The target is an Lrp/AsnC family transcriptional regulator, with this sequence: MTEAYILITAAIGKVKKVAKALTKIEGVKSVHVVTGPYDIIAFVEAKDMNTLSSVIIEKIHKIAGIVDTNTAVVVDI

Our starting binder is a nanobody: QLQLVESGGGLVQAGGSMRLSCAASRNDDDYLVGWHRQAPGKQRELVAKIFRAVPNYADSVKGRFTISRDNTKNTVYLQMNSLKVEDTAVYYCAALDFKVNRVYWGQGTQVTVSS

Computed backbone of the complex, before any changes:
Amino acid sequence: MTEAYILITAAIGKVKKVAKALTKIEGVKSVHVVTGPYDIIAFVEAKDMNTLSSVIIEKIHKIAGIVDTNTAVVVDI
Amino acid sequence: QLQLVESGGGLVQAGGSMRLSCAASRNDDDYLVGWHRQAPGKQRELVAKIFRAVPNYADSVKGRFTISRDNTKNTVYLQMNSLKVEDTAVYYCAALDFKVNRVYWGQGTQVTVSS
């Protein structure tokens, strides 16, 4: 299992729409609307790094309203 | 370097509550903080972790423990409710610094739950 936090900036007025879309993606375990430099943090679990990359590129990145993402992979904790 | 200092441990009766604190020497939130515990004769286990405002819990503590973060104090808290004798352990906080991919550990605080 690989765990990661996906840090997401959404277009103005799109935060709730993007957050809702994220909850429907397999492997996305929780979605949090936040304050600060990002609008949304998604917690993702995948069986391996290849599956994680596929979820990000083929599912998450295709959501309308996403401006930017940054991925923090959990290691050694 | 990231230094962590745990506090708040002690003796509490079963059914009681206790709050642990993990004060960090760094004033940003680019690190994941985890609370671990080690009971006598057992392996250390992750109890809860938090990154920014995103918490996660071990099944054994869901609904009883709450992890939270106060960015104004650079402190992560573990609120422990409905404590059981089985929660008796040394509790350690650890931080994964995503900037350098390194894990830092505190020295631990003893929690003892008496029946």

We number residues sequentially along each chain, without an antibody scheme. Every structure and every effect on binding here is a prediction model's presumably reasonable guess, and none has been measured.

The site spans several target strands and nearby loops, including the chain's tail. From the binder's CDR2, Phe51, Arg52, Val54 and Asn56 cover a strand surface formed by target Tyr5, His32, Ile41 and Phe43, while Lys49 makes a salt bridge with target Glu3. Binder Leu32 in CDR1 and Phe98 in CDR3 both span target Tyr5 and Val74. Binder Leu96 and Val103, also in CDR3, lie along the tail, from Val74 to Ile77. We compare each variant with the baseline, meaning the best design so far, and all swaps are in the binder.

We begin with Arg52Tyr in CDR2, where the arginine rests against target Ile41. Predicted binding is essentially unchanged, so the starting design remains the baseline. The tyrosine keeps the Ile41 contact and also reaches target Tyr38. An aromatic ring can apparently stand in for arginine's long side chain, though the added contact brings no clear benefit.

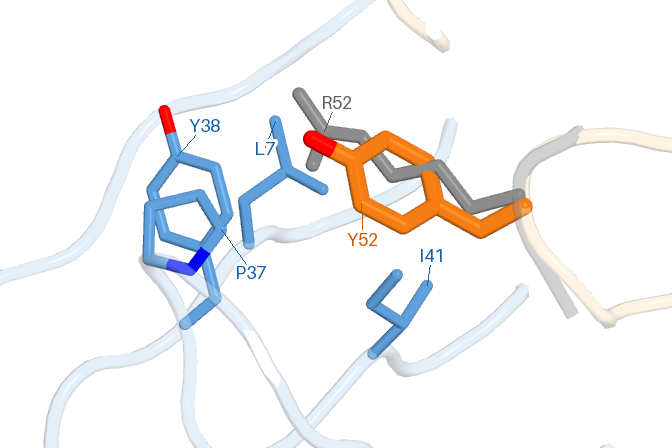
Arg52Tyr, with the old side chain in gray, the new one in orange, and target Leu7, Pro37, Tyr38 and Ile41 in blue. Throughout, dashed lines are the polar contacts of just the one model drawn; some don't hold up in repeat predictions, and the text doesn't count them.

Val103Tyr changes a CDR3 valine that lies against Asp76 in the target's tail. This variant ranks far worse. The model cannot place the binder with confidence, so we have no new contacts to read. One plausible explanation is that a tyrosine ring needs more room than the tail leaves.

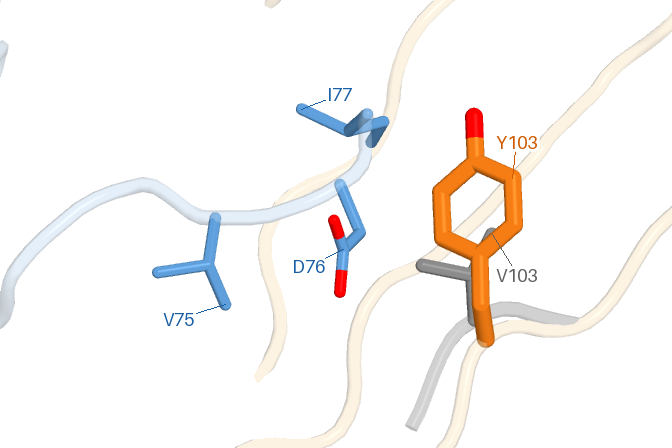
Val103Tyr laid onto the earlier design's pose, beside target Val75, Asp76 and Ile77.

In CDR2, Ala53Val replaces an alanine that only grazes target His32 and Val34. Predicted binding is improved, and we carry the swap into a new baseline. The valine now sits properly against His32. Its extra methyl groups probably close a gap that alanine is too short to fill.

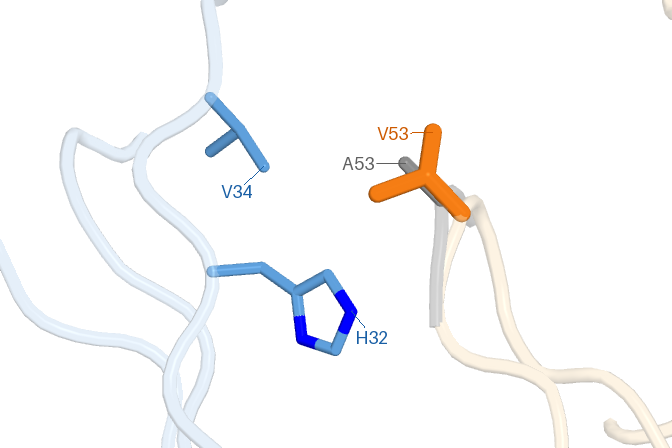
Ala53Val with target His32 and Val34.

A little further along, Asn56His alters a residue that leans on target Phe43. The predicted effect is negative, and we keep the asparagine. Histidine holds on to Phe43 and adds target Tyr5, so the contacts alone do not explain the loss. Its rigid ring may fit this spot less comfortably than the smaller amide.

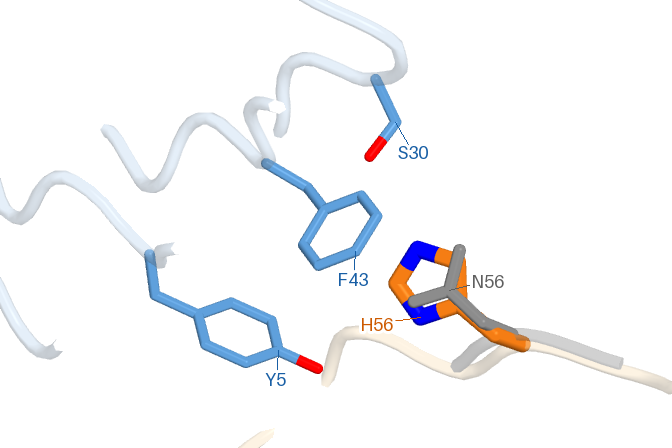
Asn56His among target Tyr5, Ser30 and Phe43.

Gly34Val puts a side chain on a CDR1 glycine that makes only glancing contact with target Ile77. Predicted binding is sharply reduced, and no reliable arrangement of the complex emerges. The space beside the glycine may be where the end of the target's tail needs to lie, in which case a branched side chain would get in its way.

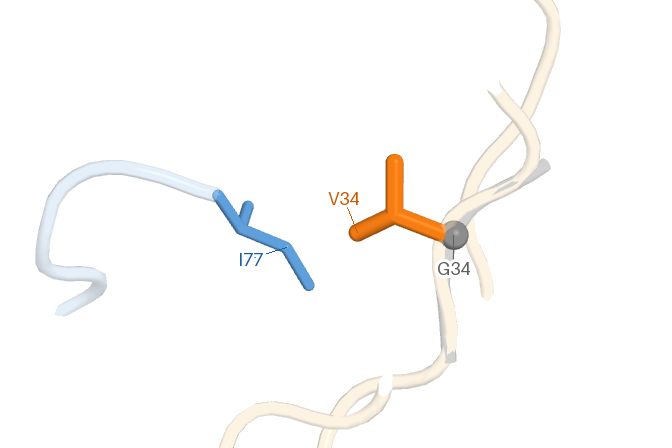
Gly34Val superimposed on the earlier design's pose, next to target Ile77.

Now take Val54Phe. This CDR2 valine nestles among target Tyr5, His32 and Ile41. The variant is far inferior by the score, and its position on the target is uncertain. Both side chains are hydrophobic, which points to shape as the likely problem: a compact valine fits among these neighbours, while a phenyl ring may push the surfaces apart.

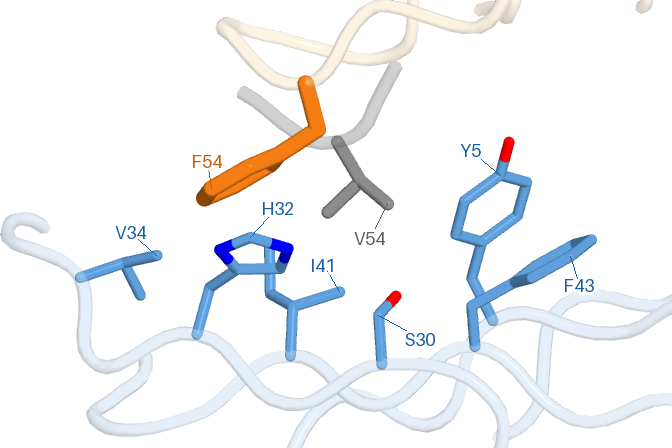
Val54Phe with target Tyr5, Ser30, His32, Val34, Ile41 and Phe43.

Phe51His exchanges one ring for another in CDR2, where the phenylalanine presses against target Tyr5. The predicted effect is strongly negative, with no dependable binding geometry. Histidine is smaller and more polar, and its nitrogens need hydrogen-bond partners when buried. We can infer that this contact depends on a nonpolar surface, which an aromatic ring does not always supply.

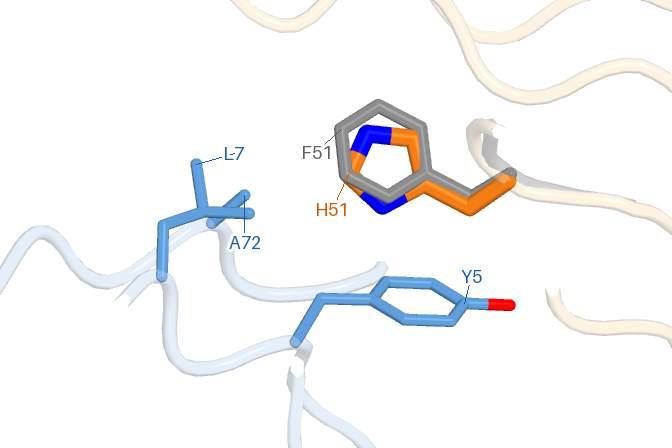
Phe51His laid onto the earlier design's pose, near target Tyr5, Leu7 and Ala72.

With Asn56Pro we return to the asparagine beside target Phe43. This variant ranks far below the baseline, and the model does not settle on a convincing complex. Proline removes the backbone amide hydrogen and restricts the chain's angles, so it may distort the stretch of CDR2 that faces the target's strands.

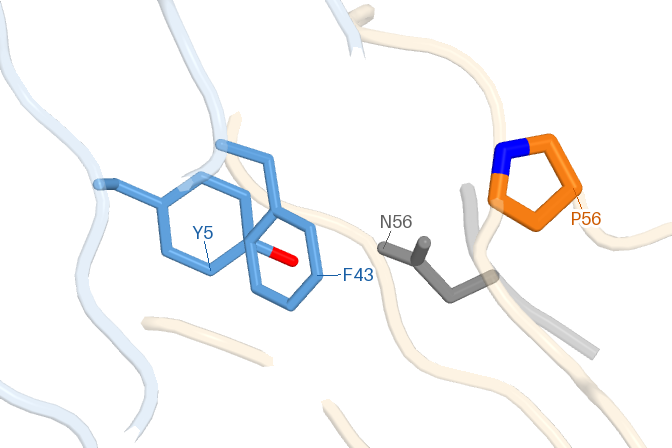
Asn56Pro with target Tyr5 and Phe43.

Arg52Thr revisits the arginine that rests on target Ile41. The variant is predicted to bind much more weakly. Threonine still touches Ile41, so the contacts offer no direct explanation. Since tyrosine is tolerated here, losing the positive charge is unlikely to be the whole cause. The position may need a long side chain, or may accept branching next to the backbone poorly.

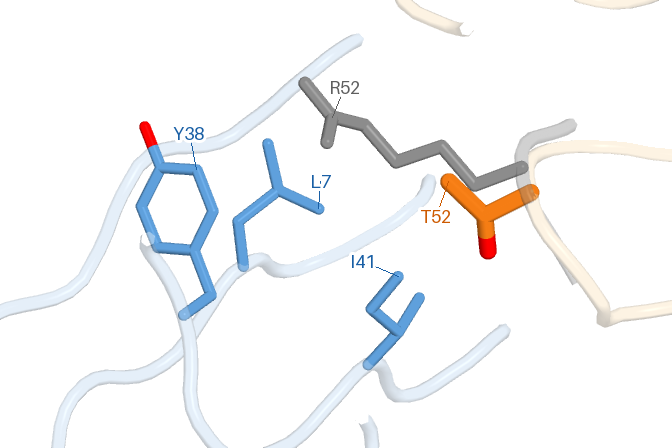
Arg52Thr beside target Leu7, Tyr38 and Ile41.

Over in CDR1, Leu32Gln changes the leucine that links Tyr5 on the target's strand surface with Val74 and Ile77 in its tail. Predicted binding is greatly reduced, and the binder has no trustworthy placement. Glutamine is similar in size, but it would bring a polar amide into a largely hydrophobic cluster, probably giving up water without finding replacement hydrogen bonds.

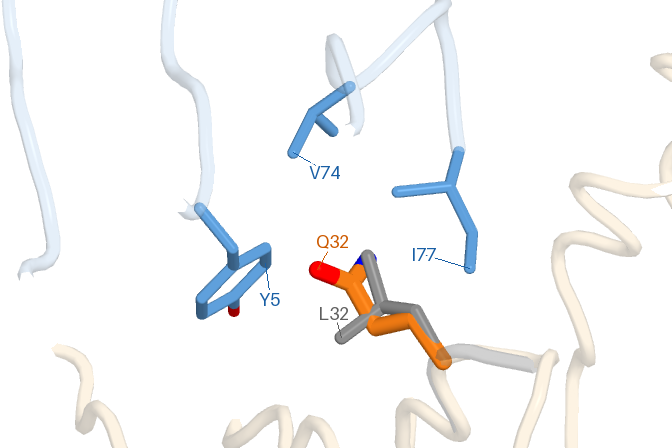
Leu32Gln overlaid on the earlier design's pose, with target Tyr5, Val74 and Ile77.

Lys49Arg swaps the CDR2 lysine that pairs with target Glu3 and lies against Phe43. It ranks worse than the baseline. Arginine preserves the salt bridge and adds a hydrogen bond to the backbone of target Ile77, but it gives up Phe43, and binder Phe98 loses its contact with target Val74. The broader charged group seems to cost more in packing than the new bond repays.

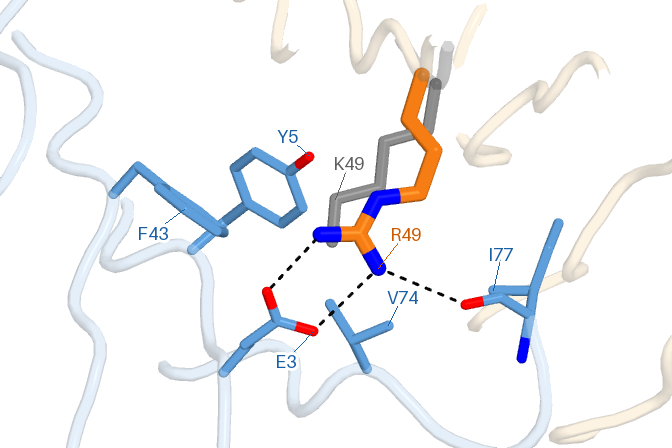
Lys49Arg with target Glu3, Tyr5, Phe43, Val74 and Ile77.

In CDR3, Leu96Phe replaces the leucine that runs along target Val74, Val75 and Ile77. The predicted effect is large and negative, leaving the bound arrangement in doubt. Leucine's branched end presumably meshes with these aliphatic residues in a way that a larger, flat ring cannot, even though the ring is also hydrophobic.

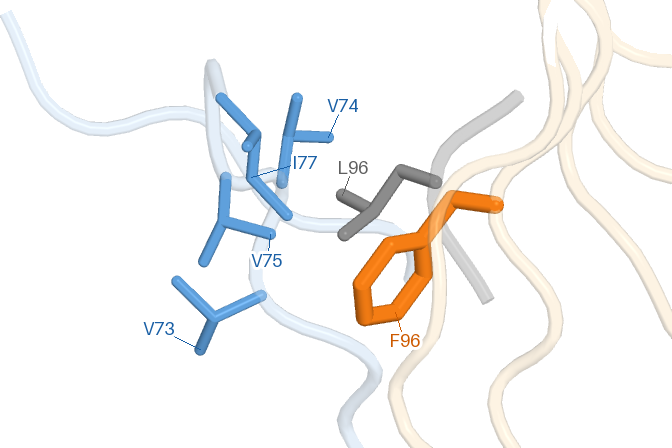
Leu96Phe alongside target Val73, Val74, Val75 and Ile77.

Val103Tyr comes up again, now on the baseline carrying Ala53Val, where Val103 only brushes target Asp76 and Ile77. Once more the variant ranks far worse and cannot be docked with confidence. Crowding remains a reasonable guess, since a light contact does not necessarily mean there is room for a much larger side chain.

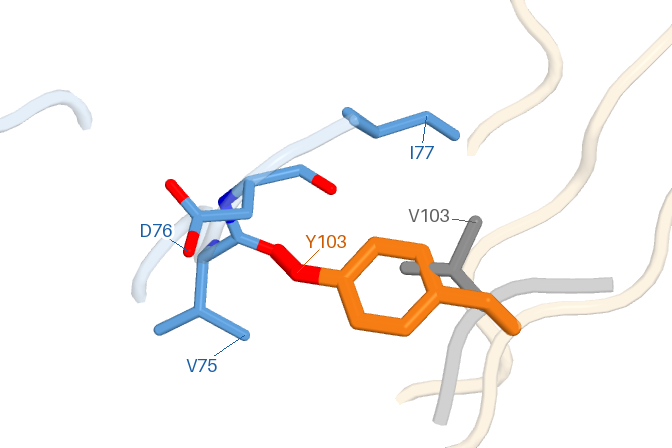
Val103Tyr with target Val75, Asp76 and Ile77.

Pro55Leu replaces a CDR2 proline that just skims target His32. This variant is predicted to bind more tightly, so the baseline becomes Ala53Val/Pro55Leu. The leucine itself makes no consistent contact with the target. The gains appear next door, where binder Val53 now meets target Val34 and binder Val54 reaches target Phe43. The likely reason is indirect: releasing proline's backbone constraint lets the loop settle more closely onto the target.

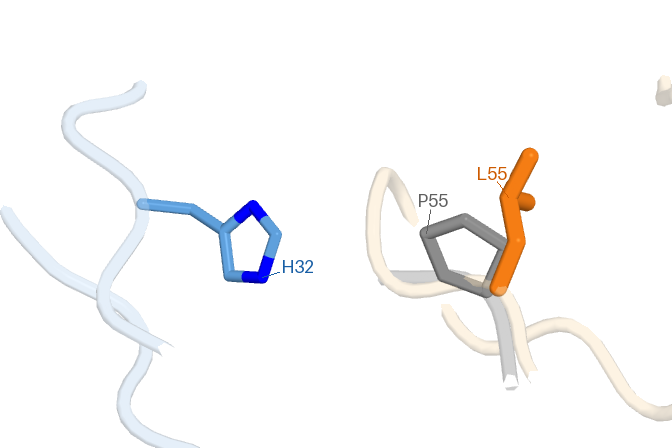
Pro55Leu near target His32.

On this baseline, Asn56Val puts a branched hydrophobic residue in place of the asparagine touching target Phe43. Predicted binding is reduced, and the asparagine stays. Valine retains Phe43, while binder His36 comes against target Ile77 and binder Lys49 hydrogen-bonds to that residue's backbone. However, binder Val53 loses target Val34, suggesting an unfavorable shift in how the binder sits. With histidine and proline also ranking lower, asparagine may best support the local shape of CDR2.

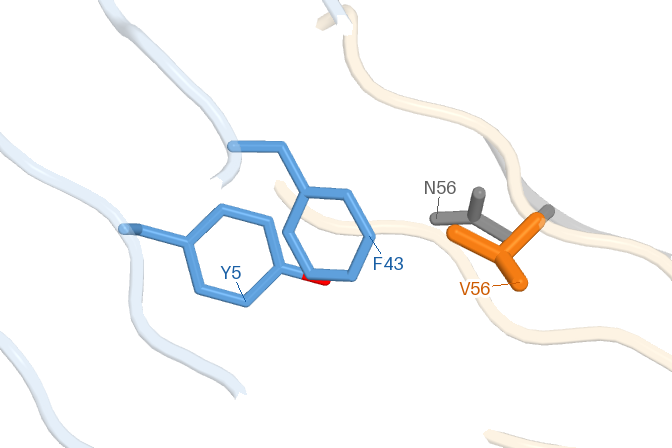
Asn56Val beside target Tyr5 and Phe43.

Leu32Ala shortens the CDR1 leucine that contacts target Tyr5, Val74 and Ile77. By the score it is far inferior, and the model offers no reliable complex. Alanine is nonpolar but probably too short to bridge strand and tail. Taken with the glutamine variant, this suggests that the position needs both reach and hydrophobic character.

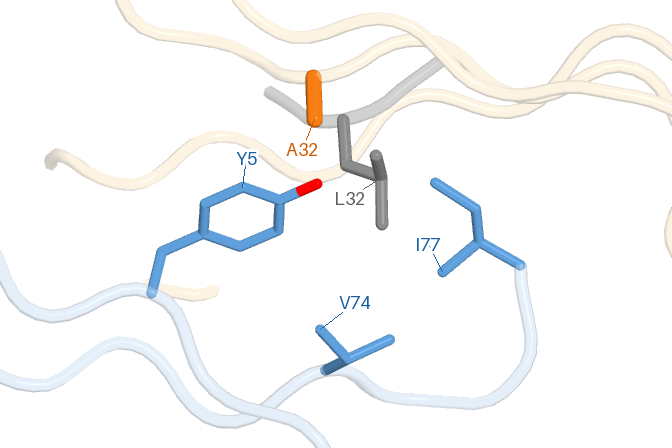
Leu32Ala with target Tyr5, Val74 and Ile77.

Val54Trp changes the CDR2 valine that now touches target Phe43 as well as Tyr5, His32 and Ile41. Much weaker binding is predicted, with the binder's placement unresolved. As with phenylalanine at this position, the simplest reading is that a large aromatic group overfills a space suited to valine.

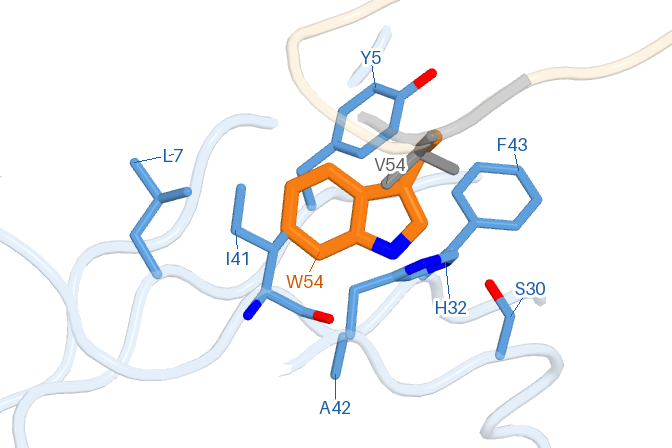
Val54Trp laid onto the earlier design's pose, among target residues including Tyr5, His32, Ile41 and Phe43.

Asn101Val alters a CDR3 asparagine that has no persistent contact with the target. The variant ranks worse, and the baseline stands. The valine makes only a faint contact with target Val75, which does not account for the decline. Perhaps it leaves hydrophobic surface exposed, or suits the loop's turn less well than asparagine.

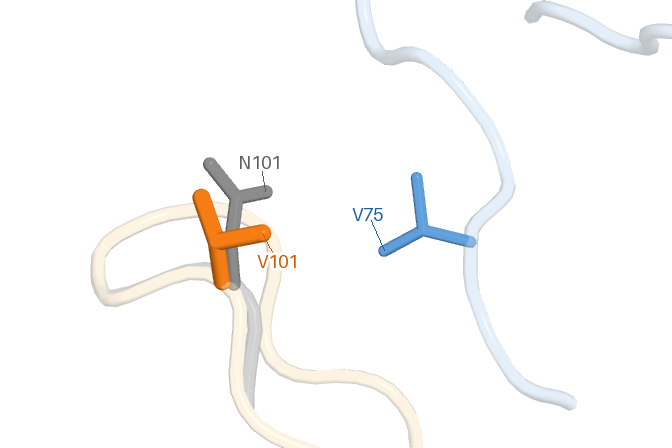
Asn101Val near target Val75.

The best design overall is therefore Ala53Val/Pro55Leu: QLQLVESGGGLVQAGGSMRLSCAASRNDDDYLVGWHRQAPGKQRELVAKIFRVVLNYADSVKGRFTISRDNTKNTVYLQMNSLKVEDTAVYYCAALDFKVNRVYWGQGTQVTVSS

It ranks far better than the starting design, although its predicted interface is only moderately confident. Both retained swaps lie in CDR2, on either side of Val54.

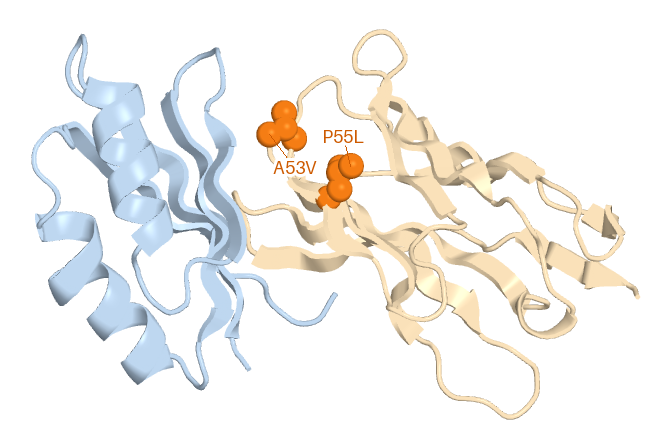
The whole final complex, with the target in pale blue, the binder in pale orange, and the side chains of Ala53Val/Pro55Leu as orange spheres.

So what does this target want from a binder? The predictions favor closely fitted hydrophobic side chains across its strands and tail. On the strands, that means a nonpolar ring at binder position 51 against target Tyr5, and a compact valine at 54 among target Tyr5, His32, Ile41 and Phe43. Valine at 53 covers target His32 and, with leucine replacing proline at 55, reaches Val34 too. Toward the tail, the predictions favor leucine at binder position 32, bridging target Tyr5, Val74 and Ile77, and leucine at 96, along target Val74, Val75 and Ile77. Binder Phe98 and Ala94 also contact the target in the final model, but no variant tests them.

Around that core, the preferred binder residues are lysine at 49 to pair with target Glu3, a long side chain such as arginine or tyrosine at 52, and asparagine at 56 and 101. The predictions argue against added bulk at 34, 54, 96 and 103, against more polar or shorter replacements at 32 and 51, and against threonine at 52 or proline at 56. Extra contacts alone do not ensure a better rank, and what the predictions favor is a closer seating of CDR2 that preserves the existing hydrophobic fit.